The target is a bacterial protein containing a TfoX N-terminal domain. Its binding site spans several strands and their neighboring loops, where methionines and aromatic side chains lie among charged, mostly basic residues.

Target sequence: MTLDRRFASVSANLVAQDPAVEQGRMLHAPGLKISGKFFAFASREDLYVKLPAARVHELLDSGAGRPCEIRKGSPMREWIRLDPIDEDACVAYVNEARDFVARQPRR

Starting binder: QLKKFKRYELTAENVEEALERFFREIRKNLSEDDPEGIVDAIREFFSSYTIDRDNTDDVRDYAFLFLFMYFPKGAADPEVVDEAYEIADEFFSQ

This is the structural model for those sequences.
Amino acid sequence: MTLDRRFASVSANLVAQDPAVEQGRMLHAPGLKISGKFFAFASREDLYVKLPAARVHELLDSGAGRPCEIRKGSPMREWIRLDPIDEDACVAYVNEARDFVARQPRR
Amino acid sequence: QLKKFKRYELTAENVEEALERFFREIRKNLSEDDPEGIVDAIREFFSSYTIDRDNTDDVRDYAFLFLFMYFPKGAADPEVVDEAYEIADEFFSQ
């Protein structure tokens, strides 16, 4: 099963379970928003999630994630690119991101 | 009367739509063979907005994510990518 298919399934389930979550698009990539803010999207078989900067650093340092960067050496602070090994890992990352973004003040 | 330059404020609420519309327009109107034209269009886009000081990090993140999504191919000229980054970084560093 591809990540894009996996993310579609995870997204549909989350939208059904949490009325604050809705589907959206990051340019052309399917994504998820909570209270109008993106917290996850899938593009070209990578999962992108918004997480606290310390958590992003942890995932980069462990090698579990790769940086989101246009310019090499200038990664985004609160976004990370992931390749979850299975659906449970995908769900875990997506839920972690939802919880993080839900806690943020509206801006 | 002071004629403040009537720029739209780029906000967390509108940045997704503004960037999507902009990138759709440059795909229609500019060739991938015109990297200087693409950079000029990006510069003009940011020059037409002011930044919402209370939401700068979120708006910055969306803009960089959209630039990242626009330049996903290894075929993008690194100098074009670097210049697009510098334009966006300068806008958000004010």
């Amino acid at each position: 099963m591809t990540l894009d298919r996996r993310f579609a399934s995870v997204s549909a389930n989350l939208v059904a379970q949490d009325p604050a979550v809705e589907q959206g698009r990051m340019l052309h990539a399917p994504g998820l928003k909570i209270s109008g803010k993106f917290f996850a999207f899938a593009s070209r078989e990578d999962l992108y999630v918004k997480l606290p900067a310390a958590r992003v650093h942890e995932l980069l340092d462990s090698g579990a994630g790769r940086p989101c960067e246009i310019r090499k050496g200038s990664p985004m602070r609160e976004w990370i690119r992931l390749d979850p090994i299975d659906e449970d890992a995908c769900v875990a990352y997506v839920n972690e991101a939802r919880d993080f973004v839900a806690r943020q003040p509206r801006r | 009367q002071l004629k403040k330059f009537k720029r739209y404020e780029l906000t967390a609420e509108n940045v997704e739509e503004a960037l999507e519309r902009f990138f759709r327009e440059i795909r229609k109107n500019l060739s991938e063979d015109d990297p200087e034209g693409i950079v000029d269009a990006i510069r003009e886009f940011f020059s037409s907005y002011t930044i919402d000081r209370d939401n700068t990090d979120d708006v910055r993140d969306y803009a960089f994510l959209f630039l990242f999504m626009y330049f996903p191919k290894g075929a993008a000229d690194p100098e074009v990518v670097d210049e697009a980054y510098e334009i966006a970084d300068e806008f958000f560093s004010q």

The binder is a 94-residue helical miniprotein that meets the target mainly through its third helix. Every structure and outcome here is predicted by modeling the two proteins together, and none is measured.

## Variant 1: P72->D

Binder P72, in helix 3, rests against target R44. What does P72->D do?

Prediction: The variant is expected to be a stronger binder and becomes the running best. D72 makes a backbone hydrogen bond with target R44 and a salt bridge with target R81. An acid probably suits this basic edge of the site.

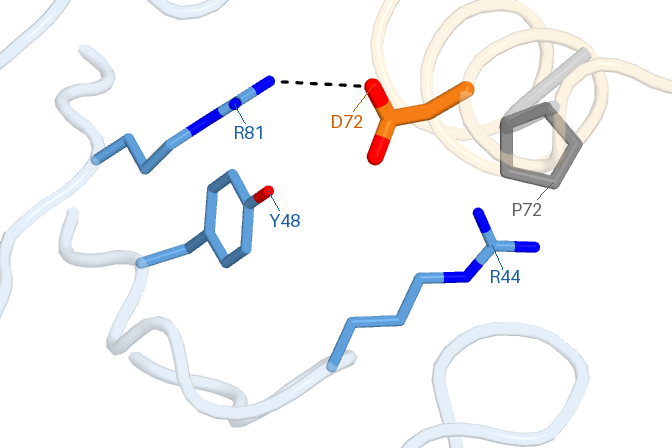
P72->D near target R44, Y48 and R81, with the old side chain gray, the new one orange and target residues blue. Each close-up shows one of several predicted models, with close polar atoms joined by dashes; some don't hold up in repeat predictions, and the text doesn't count them.

## Variant 2: F64->Y

Binder F64, in helix 3, lies against target I70 and M76. How does adding a hydroxyl with F64->Y play out?

Prediction: The variant underperforms in silico and is dropped. Y64 keeps I70 but loses M76, and binder L67 and V81 both leave I70. Looser packing in this particular setting may be the cost.

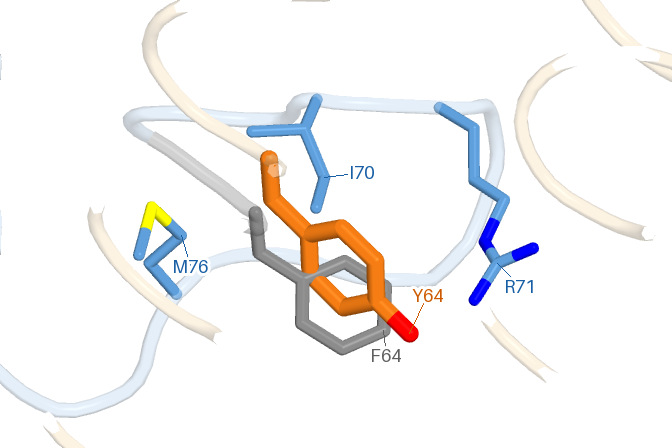
F64->Y with target I70, R71 and M76.

## Variant 3: D54->E, D61->E, E86->Y

Binder D54, in a loop, grazes target R107. D61, in helix 3, pairs with target K50 and touches M76, while E86, in helix 4, pairs with target R71. What follows from D54->E, D61->E and E86->Y?

Prediction: This is a better predicted binder, and all three mutations carry forward. E61 keeps its predecessor's contacts and adds packing and a hydrogen bond with target W79. Y86 lies against R71 and hydrogen-bonds to it, while E54 has no stable partner. Glutamate's longer reach at 61 may help, but no mutation is tested separately.

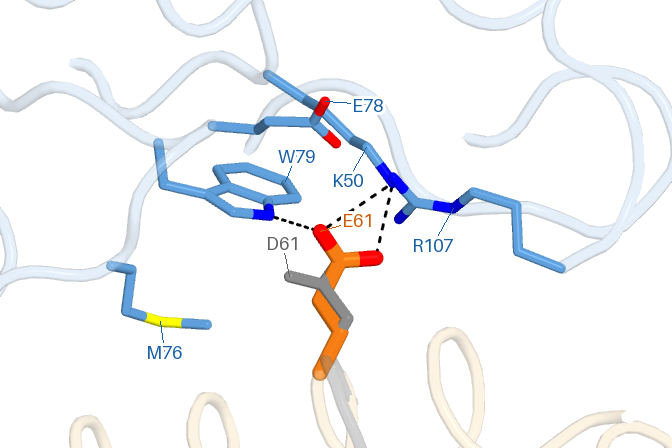
D61->E with target K50, M76, E78, W79 and R107.

## Variant 4: E16->W

Binder E16, in helix 1, forms a salt bridge with target K33 and touches F38. How does E16->W fare?

Prediction: The predicted effect is negative, so E16 stays. W16 contacts target M26, F38 and F41, but the salt bridge goes, as does binder Y62's packing against F38. The added hydrophobic contact apparently cannot repay these losses.

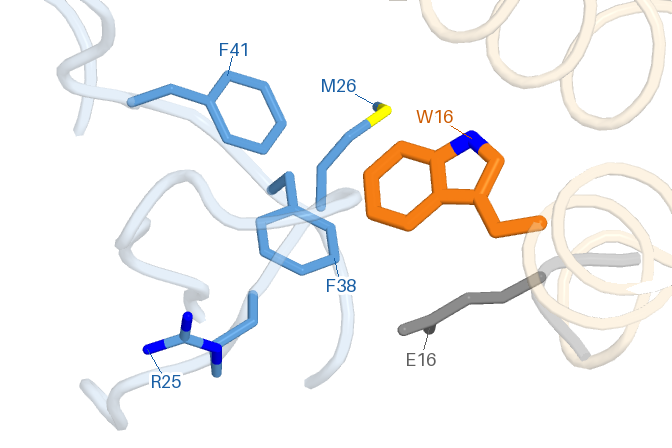
E16->W with target R25, M26, F38 and F41, the old binder overlaid on the new pose.

## Variant 5: M69->V, A75->Y, V81->K

Binder M69, in helix 3, touches target M26, H28, F41 and S43. Loop residue A75 has no lasting partner, and V81, in helix 4, sits against target I70. What comes of M69->V, A75->Y and V81->K?

Prediction: The result is a poorer predicted binder and is set aside. V69 meets target M26, L27 and F41, Y75 finds no partner, and K81 only brushes I70. Putting a charge beside I70 could be responsible, though the mutations are not separated.

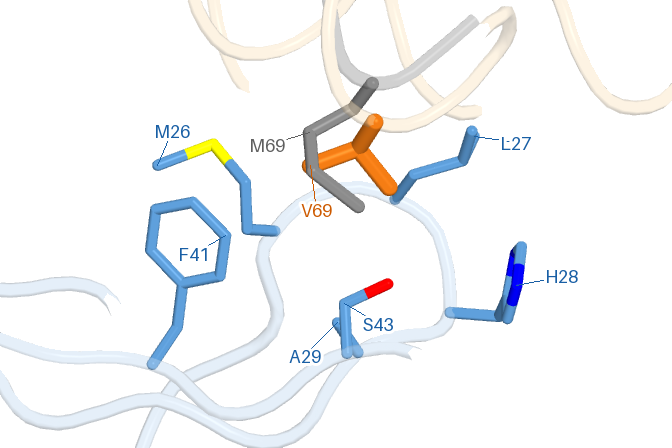
M69->V with target M26, L27, H28, A29, F41 and S43.

## Variant 6: K73->Y

Binder K73, in helix 3, touches target H28 and makes a backbone hydrogen bond with R44. Does K73->Y matter?

Prediction: The mutation is predicted to be harmless, but brings no gain and is not kept. Y73 retains H28 and loses the hydrogen bond, suggesting that neither this bond nor the charge is essential.

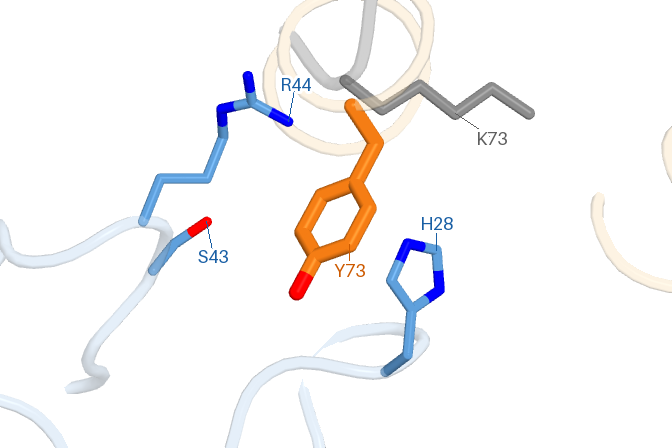
K73->Y with target H28, S43 and R44.

## Variant 7: E16->F, K73->Y

Binder E16 engages target K33 and F38, while K73 meets target H28 and R44. What happens with E16->F and K73->Y together?

Prediction: The variant is expected to be a much weaker binder and is discarded. Y73 gains contacts with target L27 and S43, while F16 touches target M26 and F38 but cannot pair with K33. Since K73->Y alone is neutral, suspicion falls on this second aromatic replacement of E16.

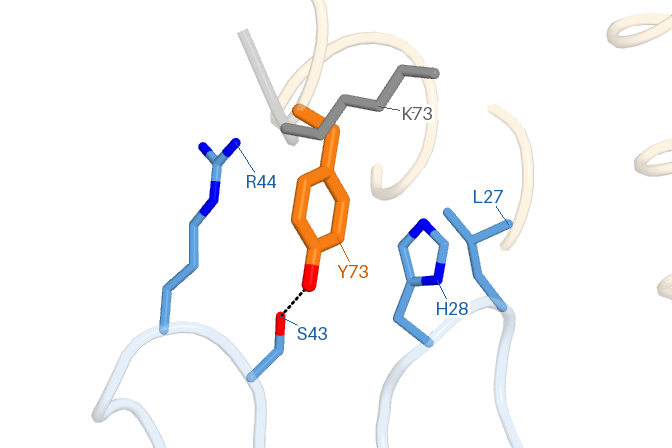
K73->Y with target L27, H28, S43 and R44.

## Variant 8: E13->A, E61->R, Y86->K

Binder loop residue E13 skims target R106, E61 engages target K50, M76 and W79, and Y86 holds target R71. Where do E13->A, E61->R and Y86->K lead?

Prediction: The predicted effect is strongly negative, and none is kept. The binder cannot be placed reliably, so its contacts are unknown. All three mutations make it more positive near basic target residues, so repulsion is plausible.

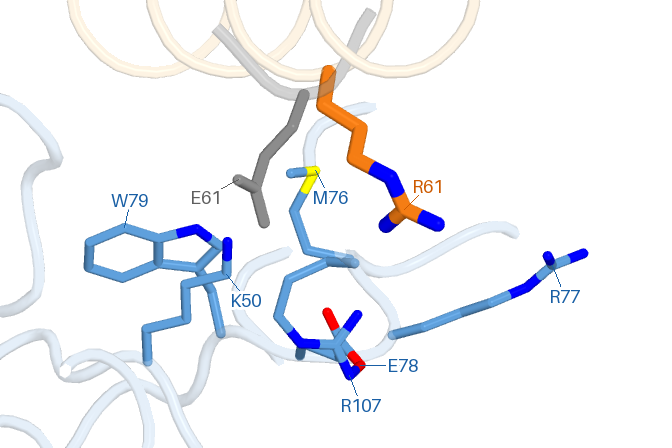
E61->R with target K50, M76, R77, E78, W79 and R107.

## Variant 9: F64->Y, M69->V

Binder F64 touches target I70 and M76, and M69 touches target M26, H28, F41 and S43. What do F64->Y and M69->V do as a pair?

Prediction: The pair outperforms in silico and joins the running best. This time Y64 holds both I70 and M76, while V69 fits against target M26, L27 and F41. Binder Y85 also regains target I70. Both mutations appeared in poorer predicted binders earlier, so their value probably depends on the surrounding residues, and neither earns sole credit.

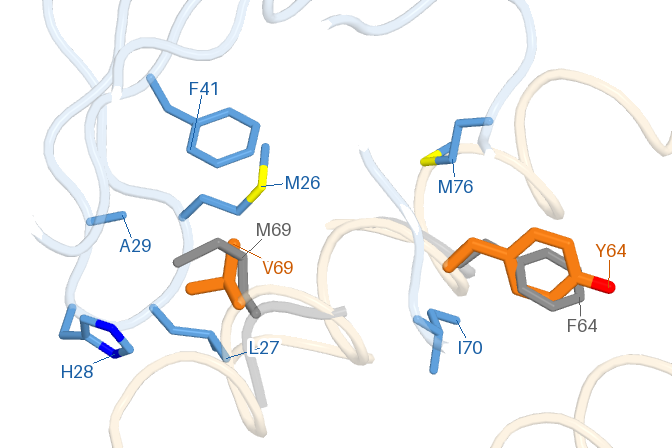
M69->V and F64->Y with target M26, L27, H28, A29, F41, I70 and M76.

## Variant 10: Y62->A

Binder Y62, in helix 3, lies against target F38 and hydrogen-bonds to its backbone. What is the effect of Y62->A?

Prediction: The mutation is predicted to be harmful, so Y62 remains. A62 makes no lasting contact, and binder Y64 and L67 lose packing too. Tyrosine's ring and hydroxyl likely help seat the helix.

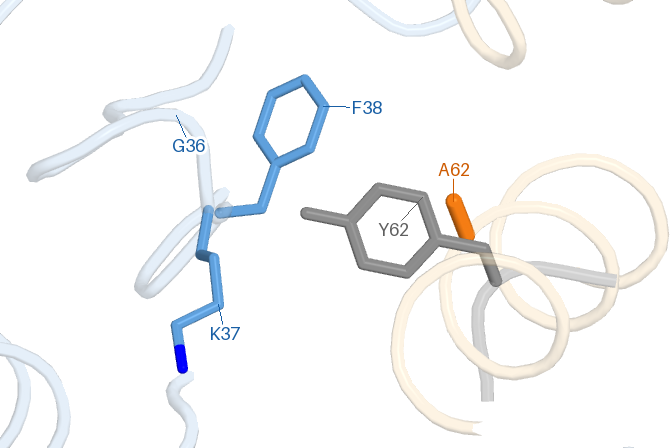
Y62->A with target G36, K37 and F38.

## Variant 11: F68->I

Binder F68, in helix 3, touches target F41, Y48, C68, E69 and I70. How does F68->I compare?

Prediction: The variant performs about equally in silico, and F68 stays. I68 keeps every partner except F41, so a smaller hydrophobic side chain seems adequate here.

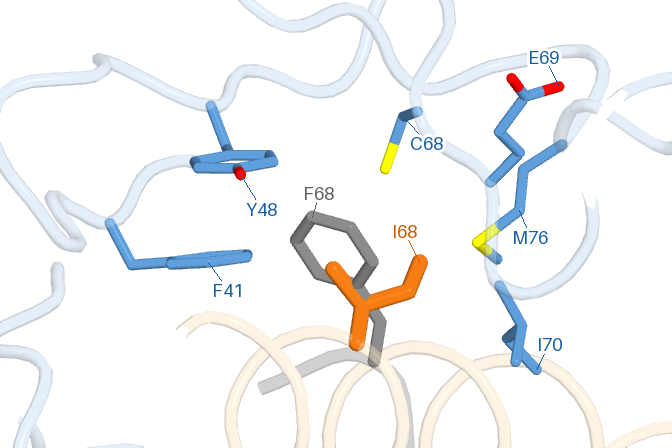
F68->I with target F41, Y48, C68, E69, I70 and M76.

## Variant 12: V39->F, D82->E, Y85->A

Binder V39, in helix 2, has no regular target contact. In helix 4, D82 pairs with target R71, and Y85 covers target I70 and R71. What do V39->F, D82->E and Y85->A bring?

Prediction: Predicted binding is essentially unchanged, and the running best stands. F39 stays clear of the target, E82 grazes R71 and K72, and A85 still touches I70. Binder D89 takes over the salt bridge to R71, perhaps offsetting the losses.

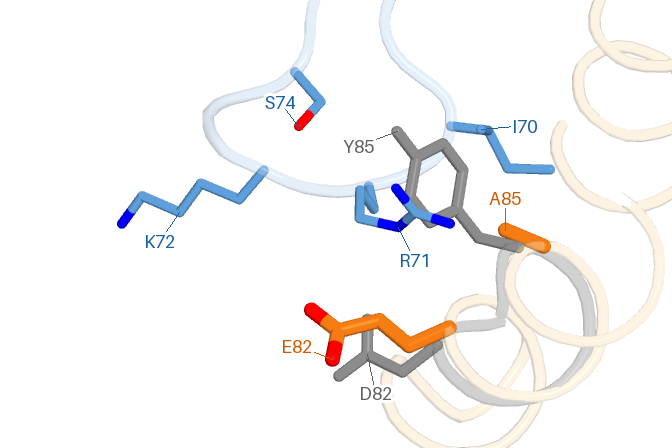
Y85->A and D82->E with target I70, R71, K72 and S74.

## Variant 13: E20->L, E61->Q

Binder E20, in helix 1, touches target L27 and hydrogen-bonds to its backbone. E61 pairs with target K50 and contacts M76 and W79. How do E20->L and E61->Q fare?

Prediction: This is a far poorer predicted binder and goes no further. L20 touches L27 without the hydrogen bond. Q61 hydrogen-bonds to K50 and W79 but forms no salt bridge. Either loss could explain the drop.

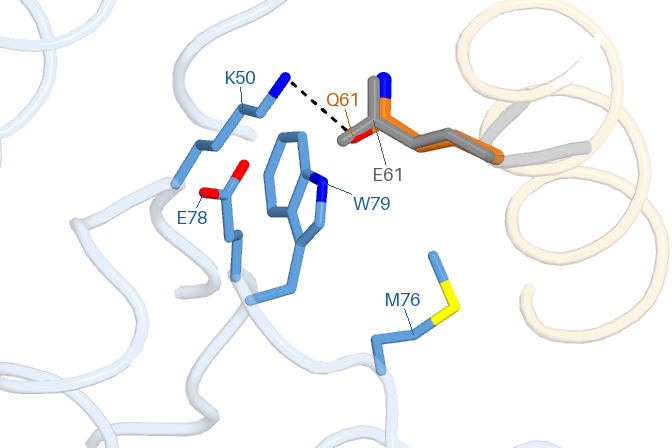
E61->Q with target K50, M76, E78 and W79.

## Variant 14: E9->L, F68->I

Binder loop residue E9 has no stable target partner, while F68 meets target F41, Y48, C68, E69 and I70. What results from E9->L with F68->I?

Prediction: The variant underperforms badly in silico and is dropped. L9 finds no partner, I68 loses F41 and I70, and binder E20 leaves target L27. Because F68->I alone is neutral, E9->L or the combination seems responsible, though the contacts do not show how.

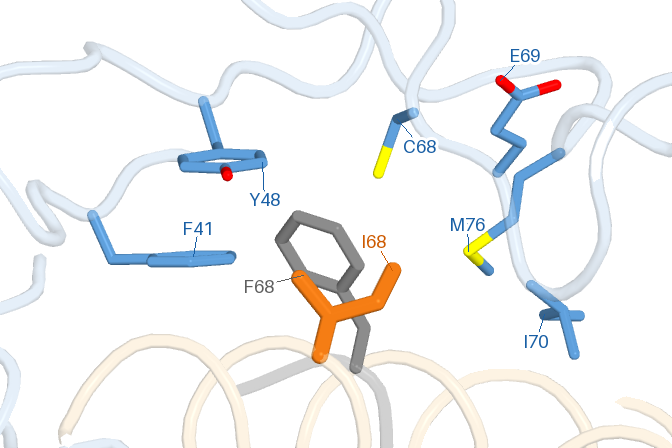
F68->I with target F41, Y48, C68, E69, I70 and M76.

## Variant 15: R53->E, Y62->Q, K73->Y

Binder loop residue R53 makes no lasting contact, Y62 holds target F38, and K73 meets target H28 and R44. What about R53->E, Y62->Q and K73->Y?

Prediction: The set is predicted to be very harmful and is not adopted. E53 has no partner, Y73 touches H28 and R44, and Q62 only skims target G36 and F38. Losing Y62 is a likely contributor, as variant 10 suggests.

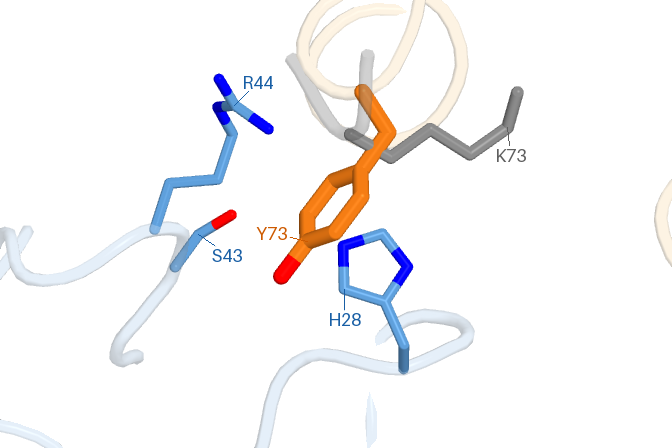
K73->Y with target H28, S43 and R44.

## Variant 16: L65->W, F66->V, Y85->Q

In binder helix 3, L65 nestles among target M26, F41, M76 and W79, and F66 touches target M26 and L27. Binder Y85 covers target I70 and R71. What follows from L65->W, F66->V and Y85->Q?

Prediction: A much weaker binder is expected, so none carries forward. W65 trades M76 for target Y48, C68 and I70, V66 keeps both partners, and Q85 hydrogen-bonds to the I70 backbone. Binder E20 and Y62 lose their hydrogen bonds to the target backbone. The bulky tryptophan may displace the binder, but it is not tested alone.

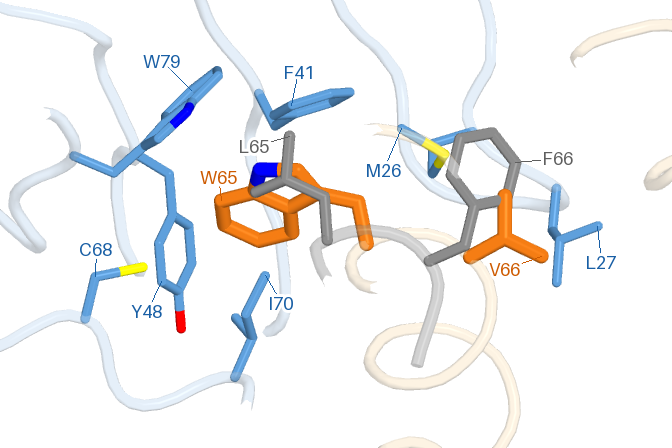
L65->W and F66->V with target M26, L27, F41, Y48, C68, I70 and W79.

## What this target wants

The overall best is variant 9, which carries D54->E, D61->E, F64->Y, M69->V, P72->D and E86->Y. It is a far better predicted binder than the start, and its interface is modeled with confidence.

Final binder: QLKKFKRYELTAENVEEALERFFREIRKNLSEDDPEGIVDAIREFFSSYTIDRENTDDVREYAYLFLFVYFDKGAADPEVVDEAYYIADEFFSQ

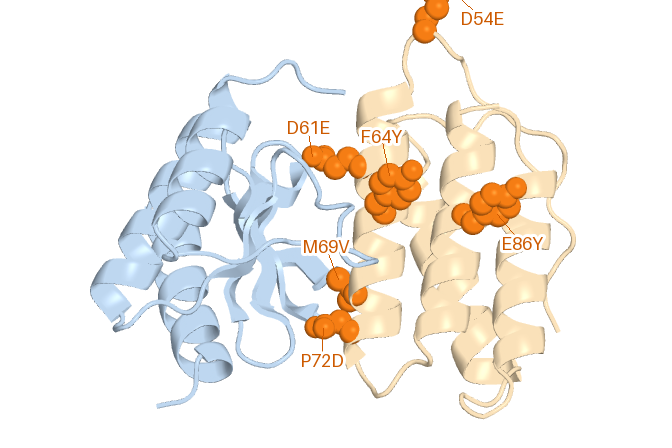
The final complex, with the target pale blue, the binder pale orange and side chains that differ from the start as orange spheres.

The predictions favor a largely hydrophobic face on binder helix 3. L65, F66 and V69 cover the patch around target M26, L27 and F41, while Y64, L67 and F68 gather around target I70, supported by V81 and Y85. Position 68 can take isoleucine, and 73 tyrosine, as single mutations.

Around this core, they favor specific polar partners: binder E16 for target K33, E61 for K50 and W79, D72 near S43 and R44, and an acid in helix 4 for R71. Binder Y62 and E20 add hydrogen bonds to the target backbone at F38 and L27.

The predictions argue against aromatics at binder position 16 and against removing Y62. With less certainty, since these mutations come in groups, they also discourage losing the acids at 9, 20 or 61, placing lysine at 81 or 86, and crowding position 65 with tryptophan.